Notes on a nanobody that binds a bacterial methyltransferase

The target is a methyltransferase from Gammaproteobacteria; the sequence shown may be one domain of it. The binder is a nanobody of 125 residues, a single antibody domain that makes its contacts mainly through three loops, CDR1, CDR2 and CDR3. Residues are numbered sequentially along each chain as shown, not by an antibody scheme.

Target sequence: MADTAAQSTEFQQLAESAQRSAEHIQRNEYRHPAQTLQFFGIKPDMSVLEIWPGHGWYTEILAPFLKEQGKLTLAQFRHNDGSLKDDRSIFWARVSERLAQRIADNAEYFGTPDMIELDPPLFYPQQNEQYDMVLTFRNAHIWNEDGNLFATLQSIFAALKPGGILGMVEHRAARLSDISSSAVEGYLDESYVIEAAELAGFTLMESSELNANPADTKNYPKGVYALPPTLAMGNYNKAEYLKIGESDRMTLKFIKPEQ
Starting design: QVQLVESGGGSVQAGGSLRLSCAASGNTDSLKKLGWFRQGPGKEREGVASIYKEDGFTYYTDSVKGRFTISQDNAKNTIYLQMNSLKPEDTAMYFCAGNENEYYFFLDPNAYHYWGRGTQVTVSS

Structure prediction before any mutation:
């Protein structure tokens, strides 16, 4: 009871940290980081894996929260050794390098998180029953687009301790699929995600509408990438996309059974 | 509000070199990425090169790799395109473009927010 209130205040303070840019703080109103992390049930003494942290939006909260009593591990995007061909992989490999450098330069704030890689569907090095919690924010649609959703969920399942938690936030596809449902880029069907996770061995503990956004019509020329912060359509319909804010999202808490 | 002004276009024989400049003015702190685009006769506008303002990361279309170099001088709010070993197919109107958001649409013209009016490059055989 008292720990929940104090922890909520701590997450709110971390979400407003001076280490975070104004651009990152501005997204708090769309992403609800304090409430989301409380919903997942993270504790300061946990071993936590954050998958594909990107620019470190959640890492900026997770790292200081865990550094004194727990351990944060980051599964970065695949390193660019010159073999990457697609724009998405090239970009995220560069962003991963920048985040690692920023963390190394600011160890007082971030501590010393371990770094591994996820090249879907596998972690490098392999991970086996090491984590109390795995967190993934807006990544699963990429795994699905590449044909790797189920196999990546199996790798995550293996990485969790028995009784461990998978927390997922993801762009949510429209439920009414009386149209060609597969054409909307970047959105993922919630029931499909739950079924895939259950096939991988997870049990759904709880879902939340915390990150829902009914203003998201999910019908844009570049799919979810039309919305902030990406705005992939440039000036086309920009004012309307800014009004929508960020995508409608599922928030799912899965457990790996004790046995 | 960002304004972009290109300069340095002209005529050159095949095998020659040109250097384009693009000066940015106005609210330049909002820019995350700048790039060069081109539109040849009867063709659609295509991406040539882009550069990220913060760390200088560069990306090139395949047809110019090894021949063109994008660079920046952030103190002057200016980017450059050094074009070497020019070919007649490089003949185009060259545009500078700016993007306020950081994402991986390196050379997609639809993703860019600000545009210059262009500078002509003509490469004769």
């Amino acid at each position: 009871m008292a720990d929940t209130a104090a922890q909520s205040t701590e997450f709110q303070q971390l979400a407003e940290s001076a280490q975070r840019s104004a651009e990152h703080i501005q997204r708090n109103e769309y992403r609800h980081p304090a409430q989301t992390l409380q919903f997942f049930g993270i504790k300061p003494d946990m071993s936590v894996l954050e998958i594909w942290p990107g620019h470190g939006w959640y890492t900026e909260i997770l790292a200081p929260f865990l550094k004194e009593q727990g351990k944060l591990t980051l599964a970065q995007f695949r390193h660019n050794d010159g073999s990457l061909k697609d724009d998405r992989s090239i970009f995220w490999a560069r962003v991963s390098e920048r985040l690692a450098q920023r963390i190394a330069d600011n160890a007082e704030y971030f501590g010393t998180p371990d770094m591994i890689e996820l090249d879907p569907p596998l972690f490098y090095p392999q991970q086996n029953e090491q984590y109390d919690m795995v967190l993934t924010f807006r990544n699963a649609h990429i795994w699905n687009e590449d044909g790797n959703l189920f196999a990546t969920l199996q790798s995550i399942f293996a990485a969790l301790k028995p009784g461990g938690i998978l927390g997922m936030v993801e762009h949510r596809a429209a439920r009414l699929s009386d149209i060609s449902s597969s054409a909307v880029e970047g959105y993922l069907d919630e029931s499909y995600v739950i079924e895939a996770a259950e096939l991988a061995g997870f049990t759904l503990m709880e879902s939340s509408e915390l990150n829902a956004n009914p203003a998201d019509t999910k019908n844009y020329p570049k799919g979810v990438y039309a919305l902030p912060p990406t705005l992939a359509m440039g000036n086309y319909n920009k004012a309307e996309y800014l009004k929508i804010g960020e995508s409608d999202r599922m928030t799912l808490k899965f457990i790996k059974p004790e046995q | 509000q960002v304004q972009l002004v290109e300069s340095g276009g002209g005529s050159v024989q095949a095998g020659g070199s040109l250097r384009l400049s693009c000066a940015a003015s106005g609210n330049t702190d909002s820019l995350k990425k700048l790039g060069w685009f081109r539109q040849g006769p009867g063709k659609e506008r295509e991406g040539v090169a882009s550069i990220y303002k913060e760390d200088g990361f560069t990306y090139y279309t395949d047809s110019v790799k090894g021949r063109f170099t994008i660079s920046q001088d952030n103190a002057k709010n200016t980017i450059y395109l050094q074009m070497n070993s020019l070919k007649p197919e490089d003949t185009a109107m060259y545009f500078c473009a700016g993007n306020e958001n950081e994402y991986y649409f390196f050379l997609d013209p639809n993703a860019y927010h600000y545009w210059g009016r262009g500078t002509q490059v003509t490469v004769s055989s």

Every structure and every outcome below is computed, not measured, and any of them may be wrong.

In the starting design, CDR2 and CDR3 cover a target helix that carries Asp87, Arg88, Ile90, Phe91, Trp92, Arg94 and Arg98. This surface mixes greasy side chains with positive charge. The binder answers the charge with acids: Glu54 and Asp55 in CDR2 and Glu102 in CDR3 all form salt bridges with Arg98, and Asp55 also pairs with Arg94. Aromatic residues cover the greasy part, notably Tyr52, Phe57, Tyr103, Tyr104 and Phe106. The far end of CDR3 runs along a target loop, residues 230 to 235, where Asn110 and His113 form hydrogen bonds through their backbones. At the edge, Lys32 in CDR1 pairs with the target's Glu23.

Each design below changes the best design so far, and is compared with it.

1. The first design has arginine in place of Glu54 and phenylalanine in place of Tyr103. Computed binding hardly changes, and the starting design remains the best so far. In CDR2, Glu54 forms a salt bridge with the target's Arg98; Arg54 still touches Arg98 but brings a like charge to it. In CDR3, Phe103 keeps Trp92, Tyr225 and Thr230 and gives up Phe91. Perhaps the other acids near Arg98, Asp55 and Glu102, soften the effect of the reversed charge.

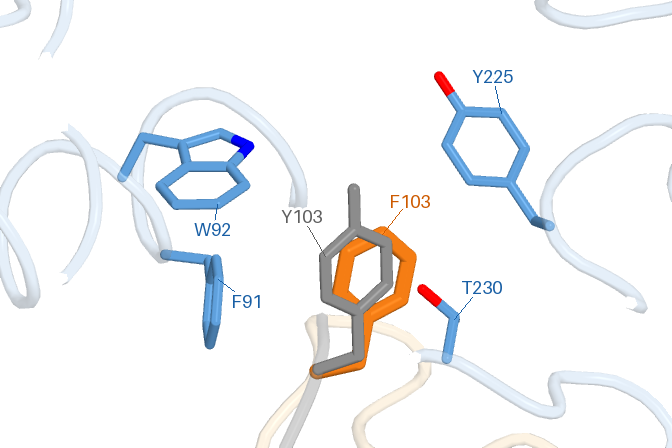
Phenylalanine (orange) in place of Tyr103 (gray), with the target's Phe91, Trp92, Tyr225 and Thr230 in blue. Each close-up shows one of several predicted models, with close polar atoms joined by dashes; the text goes by what most predictions agree on, which may be fewer bonds.

2. The next design has phenylalanine in place of Asp55 and serine in place of Asn101. Computed binding goes down, and the design is not carried forward. Asp55 holds both Arg94 and Arg98 by salt bridges; Phe55 only rests against Arg98. Ser101, in CDR3, actually gains a hydrogen bond to the backbone of Thr230. Nearby, Glu54 loses its salt bridge with Arg98 and Tyr59 its hydrogen bond to Asp87. A likely reason for the drop is the missing negative charge beside two arginines.

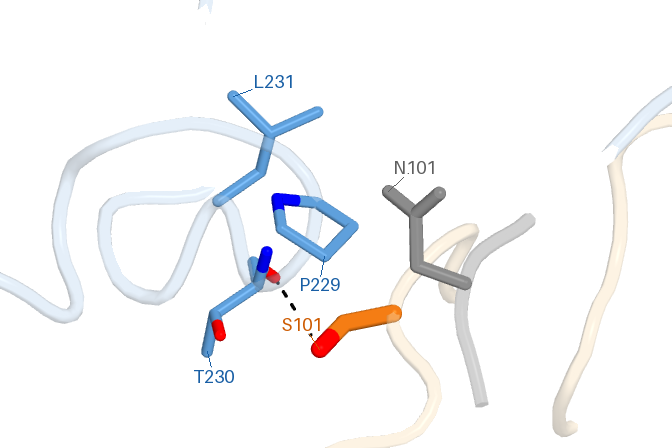
Serine in place of Asn101, with the target's Pro229, Thr230 and Leu231.

3. Now glutamate replaces Asp55 and valine replaces Asn110. The calculation sees little difference, so the best design so far is unchanged. Glu55 keeps its salt bridge with Arg98 but loses the one with Arg94. Val110 keeps the backbone hydrogen bond with Gly234 and adds contact with Met233, while Tyr104 loses Asp87. Keeping an acid at position 55 may be what holds the prediction steady.

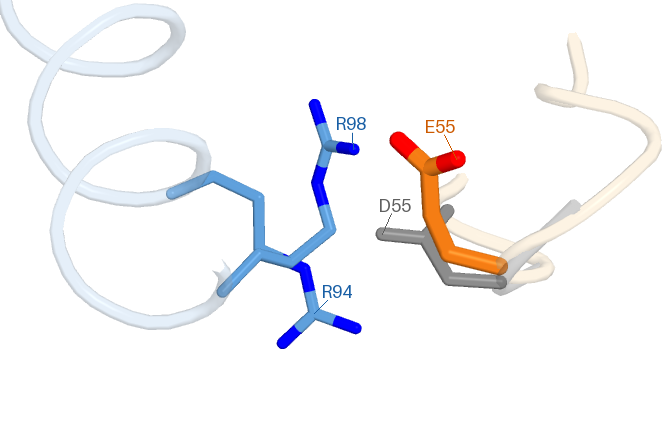
Glutamate in place of Asp55, with the target's Arg94 and Arg98.

4. This design carries leucine in place of Phe106 and aspartate in place of His113, both in CDR3. It is disfavored by the calculation and is set aside. Phe106 lies against Asp87 and Phe91; Leu106 reaches only Asp87. His113 uses its backbone to bond with Asn235, whereas Asp113 uses its side chain to bond to the backbone of that same residue. Around them, Tyr103 loses Trp92, Phe105 loses Tyr225, and Asn110 loses its backbone bond with Gly234. The two mutations come together, so the drop cannot be assigned to either.

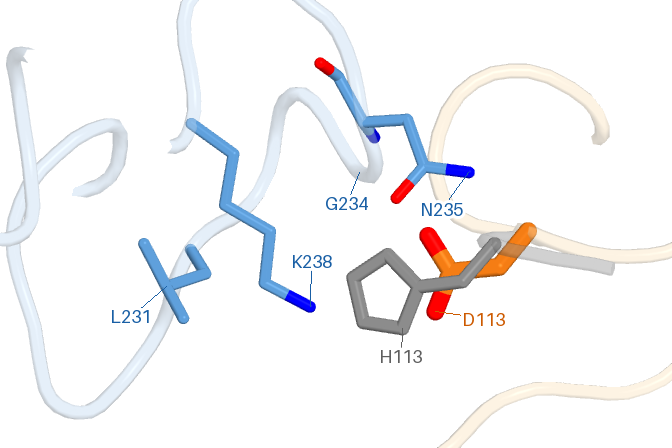
Aspartate in place of His113, with the target's Leu231, Gly234, Asn235 and Lys238.

5. Here lysine replaces Tyr52 and tryptophan replaces Phe57, both in CDR2. Computed binding goes down, and the starting design is still the best so far. Trp57 keeps the contacts of Phe57, with Ile90 and Arg94. Tyr52 covers Phe91, but Lys52 gives that up and places a positive charge close to Arg98. Like charges repel, so Lys52 is the likelier culprit, though the pair is not tested separately.

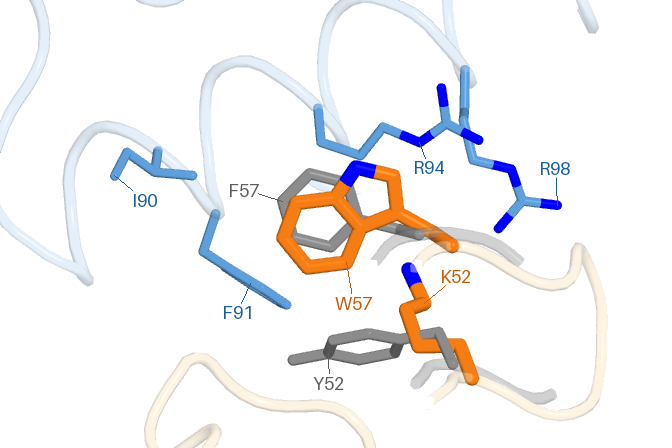
Lysine in place of Tyr52 and tryptophan in place of Phe57, with the target's Ile90, Phe91, Arg94 and Arg98.

6. Serine takes the place of Tyr104 and histidine that of Phe106. The calculation disfavors the design, which is not kept. Tyr104 lies across Asp87, Arg88 and Phe91; Ser104 has only a faint contact with Phe91. His106 holds Phe91 but loses Asp87. Tyr103 shifts too, giving up Trp92 and Tyr225 for His55 and Pro229. The small, polar serine probably leaves much of the helix uncovered.

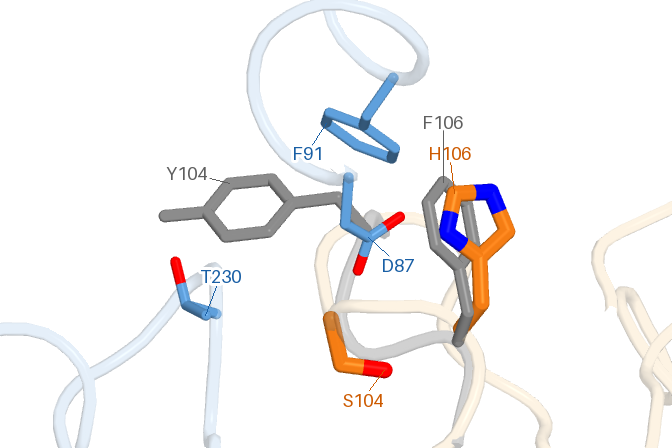
Serine in place of Tyr104 and histidine in place of Phe106, with the old binder laid onto the new pose and the target's Asp87, Phe91 and Thr230.

7. Tryptophan replaces Tyr104 and glycine replaces Asn110. Computed binding goes up by a large margin, and this becomes the best design so far. Trp104 keeps Asp87, Arg88 and Phe91 and adds Trp92 and Tyr225. Gly110 keeps the same backbone hydrogen bond with Gly234. Some contacts are lost nearby: Phe57 leaves Ile90, and Tyr103 trades Tyr225 for Pro229. The larger aromatic surface of tryptophan is a reasonable explanation, but glycine may contribute as well.

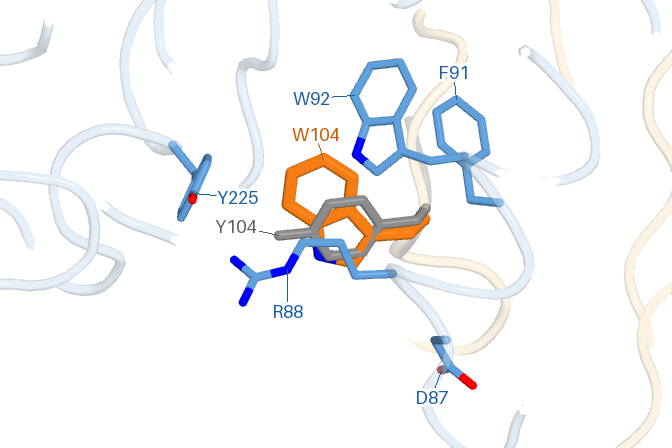
Tryptophan in place of Tyr104, with the target's Asp87, Arg88, Phe91, Trp92 and Tyr225.

8. Three mutations come next: phenylalanine in place of Asp55, aspartate in place of Gly110 and leucine in place of Tyr112. Computed binding falls sharply, and the design is dropped. Phe55 again touches Arg98 without any salt bridge. Asp110 gains a salt bridge with Lys222 and keeps the backbone bond with Gly234, while Leu112, like Tyr112, stays at the margin. Glu102 also loses its salt bridge with Arg94. The new bond to Lys222 evidently does not make up for the rest, and lost charge pairing at the arginines may be part of the cause.

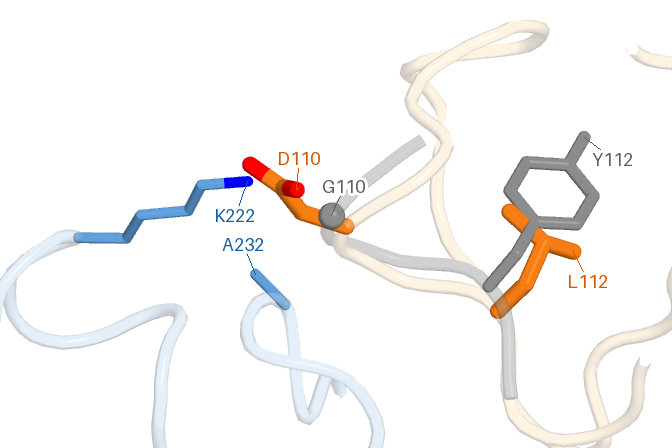
Aspartate in place of Gly110 and leucine in place of Tyr112, with the target's Lys222 and Ala232.

9. Aspartate replaces Glu102 and serine replaces Tyr112. Computed binding stays about level, and the design from paragraph 7 remains the best so far. Asp102 keeps everything Glu102 has: contact with Phe91 and salt bridges with Arg94 and Arg98. Ser112 makes only slight contact with Gly234 and Asn235. Trp104 loses Asp87 and Phe105 loses Tyr225. The shorter acid seems to serve because it carries the same charge.

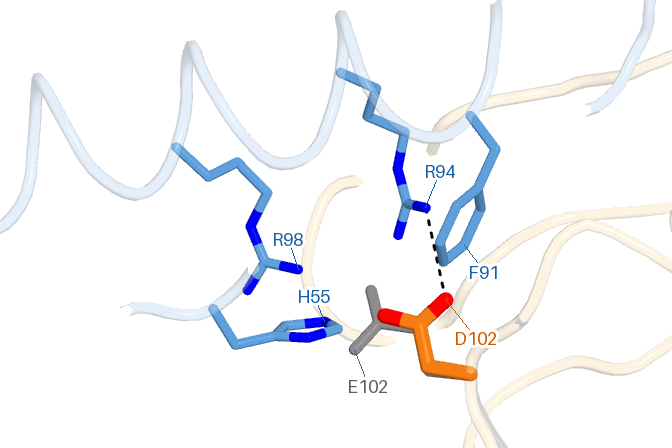
Aspartate in place of Glu102, with the target's His55, Phe91, Arg94 and Arg98.

10. This design has tyrosine in place of Asp55, glycine in place of Glu102 and glutamine in place of Tyr112. It is strongly disfavored by the calculation and goes no further. Tyr55 touches Arg98 but forms no salt bridge. Gly102 has no side chain to reach Phe91 or the arginines, and keeps only a backbone hydrogen bond to His55. Gln112 remains marginal. Tyr59 and Thr58 gain hydrogen bonds to Arg94, yet Glu54 loses its salt bridge with Arg98. Removing two acids from beside two arginines is a plausible reason for so large a drop.

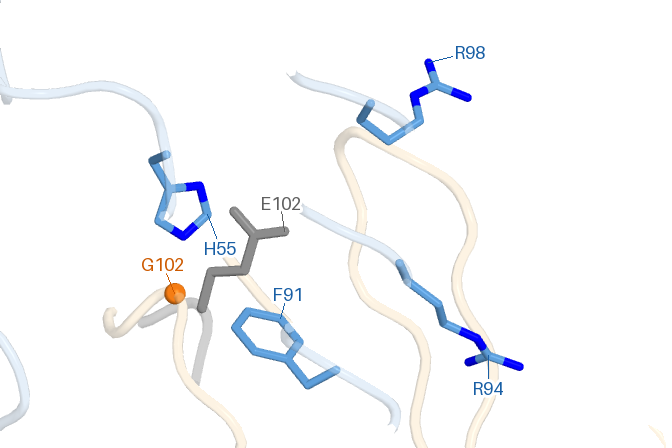
Glycine in place of Glu102, with the target's His55, Phe91, Arg94 and Arg98.

11. Phenylalanine replaces Tyr52 and lysine replaces Phe105. Computed binding goes up, and this is the new best design so far. Phe52 keeps the contact with Arg94 and adds Phe91. Lys105 leaves Tyr225, Thr230 and Ala232, and comes only loosely near Asp87. Tyr103 picks up Tyr225 and Ala232, while Trp104 gives up Trp92 and Tyr225. A purely greasy ring may suit the spot beside Phe91, but the share due to each mutation is unknown.

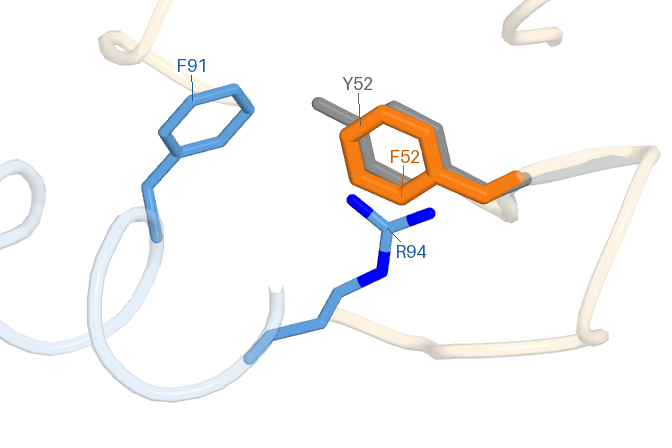
Phenylalanine in place of Tyr52, with the target's Phe91 and Arg94.

12. Aspartate replaces Glu54, methionine replaces Phe106 and aspartate replaces His113. Computed binding goes up again, and the design is carried forward. Asp54 forms salt bridges with both Arg94 and Arg98, where Glu54 has only Arg98. Met106 keeps Asp87 and Phe91 but not Ile90. Asp113 bonds through its side chain to the backbone of Asn235. There are losses too, including the salt bridge between Glu100 and Lys238. The second arginine pairing may help, though three mutations arrive together.

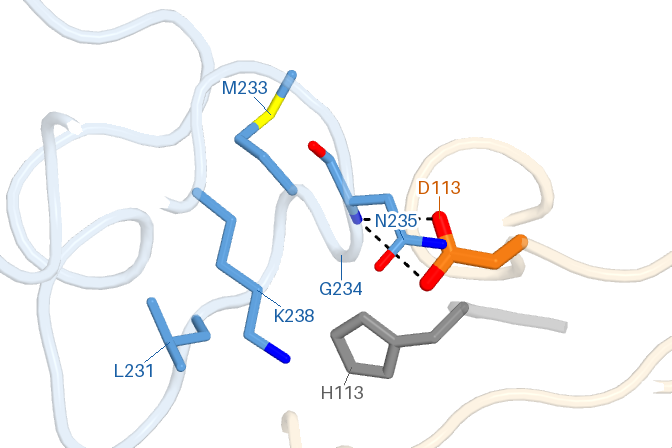
Aspartate in place of His113, with the target's Leu231, Met233, Gly234, Asn235 and Lys238.

13. Serine replaces Asp55, phenylalanine replaces Tyr59 and aspartate replaces Tyr103. Computed binding falls sharply, and the design is rejected. Beforehand, Asp55 pairs with Arg94 and Arg98, Tyr59 lies on Asp87 and Ile90, and Tyr103 covers Lys222, Tyr225, Thr230 and Ala232. Afterwards the model does not settle on a reliable placement for the binder, so there are no new contacts to interpret. The contacts cannot say which mutation matters most.

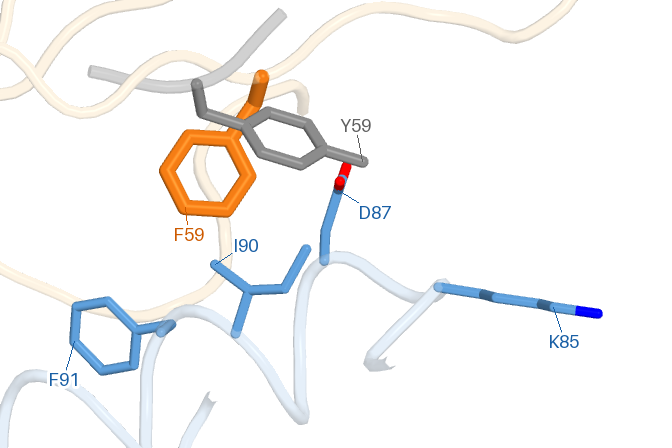
Phenylalanine in place of Tyr59, with the target's Lys85, Asp87, Ile90 and Phe91.

14. Isoleucine replaces Asn101 and leucine replaces Asp113. Computed binding goes down, so the design from paragraph 12 stays the best so far. Leu113 still touches Gly234 and Asn235 but cannot form the hydrogen bond that Asp113 makes to the backbone of Asn235. Ile101, like Asn101, makes only light contact with the loop. Losing that polar bond is a fair guess at the cause.

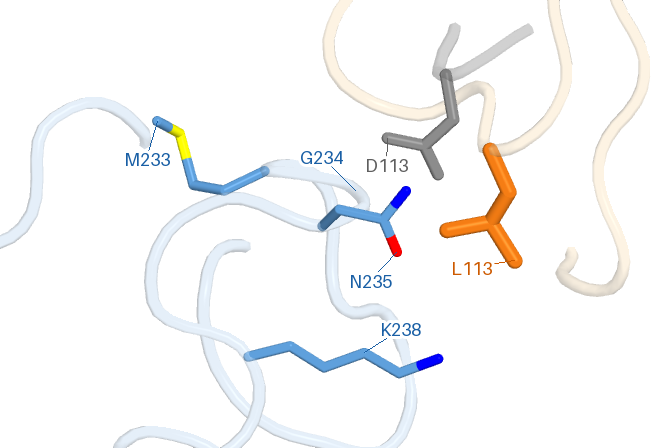
Leucine in place of Asp113, with the target's Met233, Gly234, Asn235 and Lys238.

15. Threonine replaces Asp55 and tryptophan replaces Tyr59. The calculation disfavors this design strongly, and it is not kept. Trp59 holds Asp87 and Ile90 and even adds Phe91. Thr55 still touches Arg98, but both salt bridges are gone, and Asp54 loses its own with Arg94. The uncharged threonine is the more likely problem, since the tryptophan loses no contact.

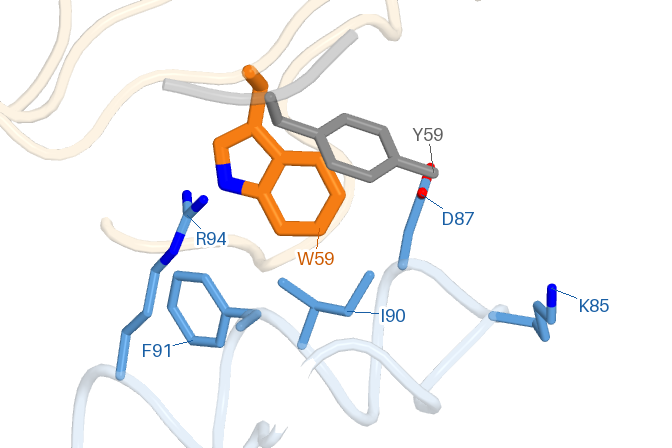
Tryptophan in place of Tyr59, with the target's Lys85, Asp87, Ile90, Phe91 and Arg94.

16. Serine replaces Phe52, phenylalanine replaces Asp113 and serine replaces Tyr114. Computed binding drops by a large margin, and the best design so far stands. Ser52 loses Phe91 and Arg94 and finds no lasting contact. Phe113 touches Ala232, Met233 and Gly234 but loses the hydrogen bond to Asn235. Tyr114 has a slight contact with Asn235, and Ser114 has none. Lost greasy cover at position 52 may weigh heavily, but the three mutations are not separated.

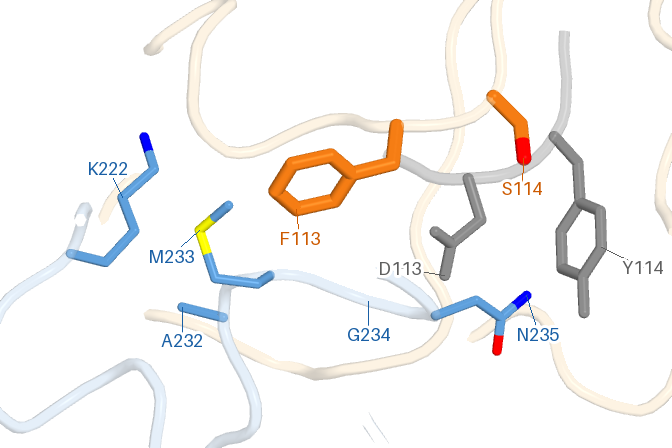
Phenylalanine in place of Asp113 and serine in place of Tyr114, with the target's Lys222, Ala232, Met233, Gly234 and Asn235.

17. Tyrosine replaces Trp104 and leucine replaces Met106. Computed binding goes down, and the design is not adopted. Tyr104 keeps Arg88, Phe91 and Tyr225, loses Asp87 and gains a hydrogen bond to Glu185. Leu106 keeps Asp87 and Phe91 and adds a hydrogen bond from its backbone to Asp87. The contacts alone do not explain the drop; the smaller aromatic surface at 104 may contribute.

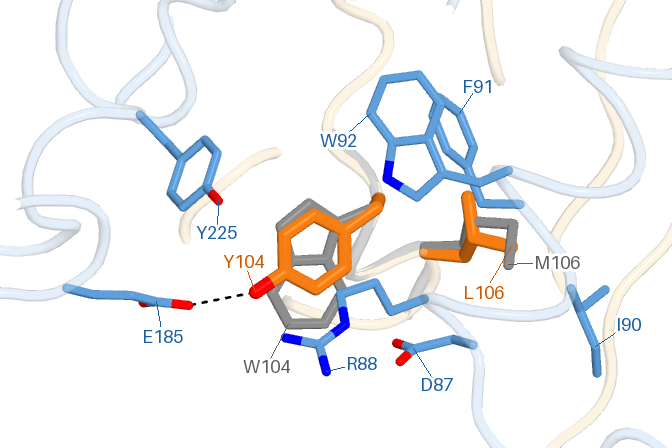
Tyrosine in place of Trp104 and leucine in place of Met106, with the target's Asp87, Arg88, Ile90, Phe91, Trp92, Glu185 and Tyr225.

The overall best is the design from paragraph 12. It differs from the start at seven positions: Phe52, Asp54, Trp104, Lys105, Met106, Gly110 and Asp113. Its computed binding is far above that of the starting design, and its modelled interface is a confident one. In that model Lys105 forms a salt bridge with the target's Glu185.

Final design: QVQLVESGGGSVQAGGSLRLSCAASGNTDSLKKLGWFRQGPGKEREGVASIFKDDGFTYYTDSVKGRFTISQDNAKNTIYLQMNSLKPEDTAMYFCAGNENEYWKMLDPGAYDYWGRGTQVTVSS

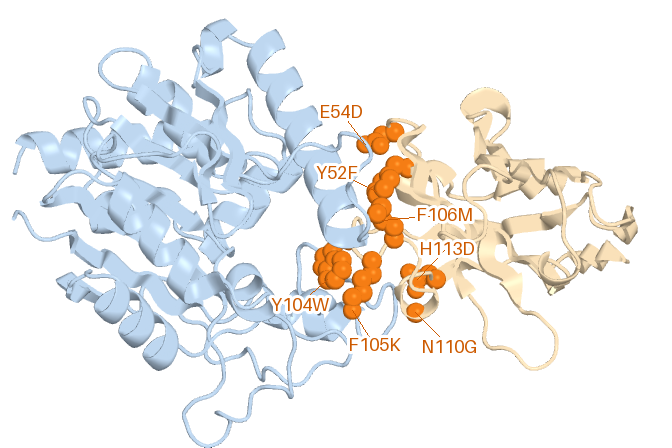
The whole final complex, with the target in pale blue, the binder in pale orange, and the side chains that differ from the start as orange spheres.

What does this target want from a binder? The predictions favor acids facing Arg94 and Arg98. Position 55 gives the steadiest evidence: glutamate holds level with aspartate, while every uncharged replacement sits in a design that does worse, though always alongside other mutations. At 102 either acid serves, and glycine appears only in a poor design. Position 54 looks more tolerant, since arginine there changes little, but aspartate belongs to the best design.

The helix around Phe91 favors broad, greasy side chains. Position 104 does best with tryptophan; tyrosine and serine both appear in weaker designs. Position 52 favors an aromatic ring, with phenylalanine in the best design and lysine and serine in worse ones. At 106, methionine belongs to the best design, while leucine and histidine appear only in losing pairs. At 103, phenylalanine can stand in for tyrosine, but aspartate comes with a collapse.

Along the loop from 230 to 235, aspartate at 113 can bond to the backbone of Asn235. It appears in one worse design and one better one, so its value seems to depend on its partners; leucine and phenylalanine there both come with losses. Glycine at 110 and lysine at 105 arrive in improved designs, but their own shares remain unknown.

What to avoid, then, is uncharged side chains at 55, small ones at 52 and 104, and a positive charge at 52. A new contact is not enough by itself: several designs gain a hydrogen bond or a salt bridge and are still predicted to bind less well.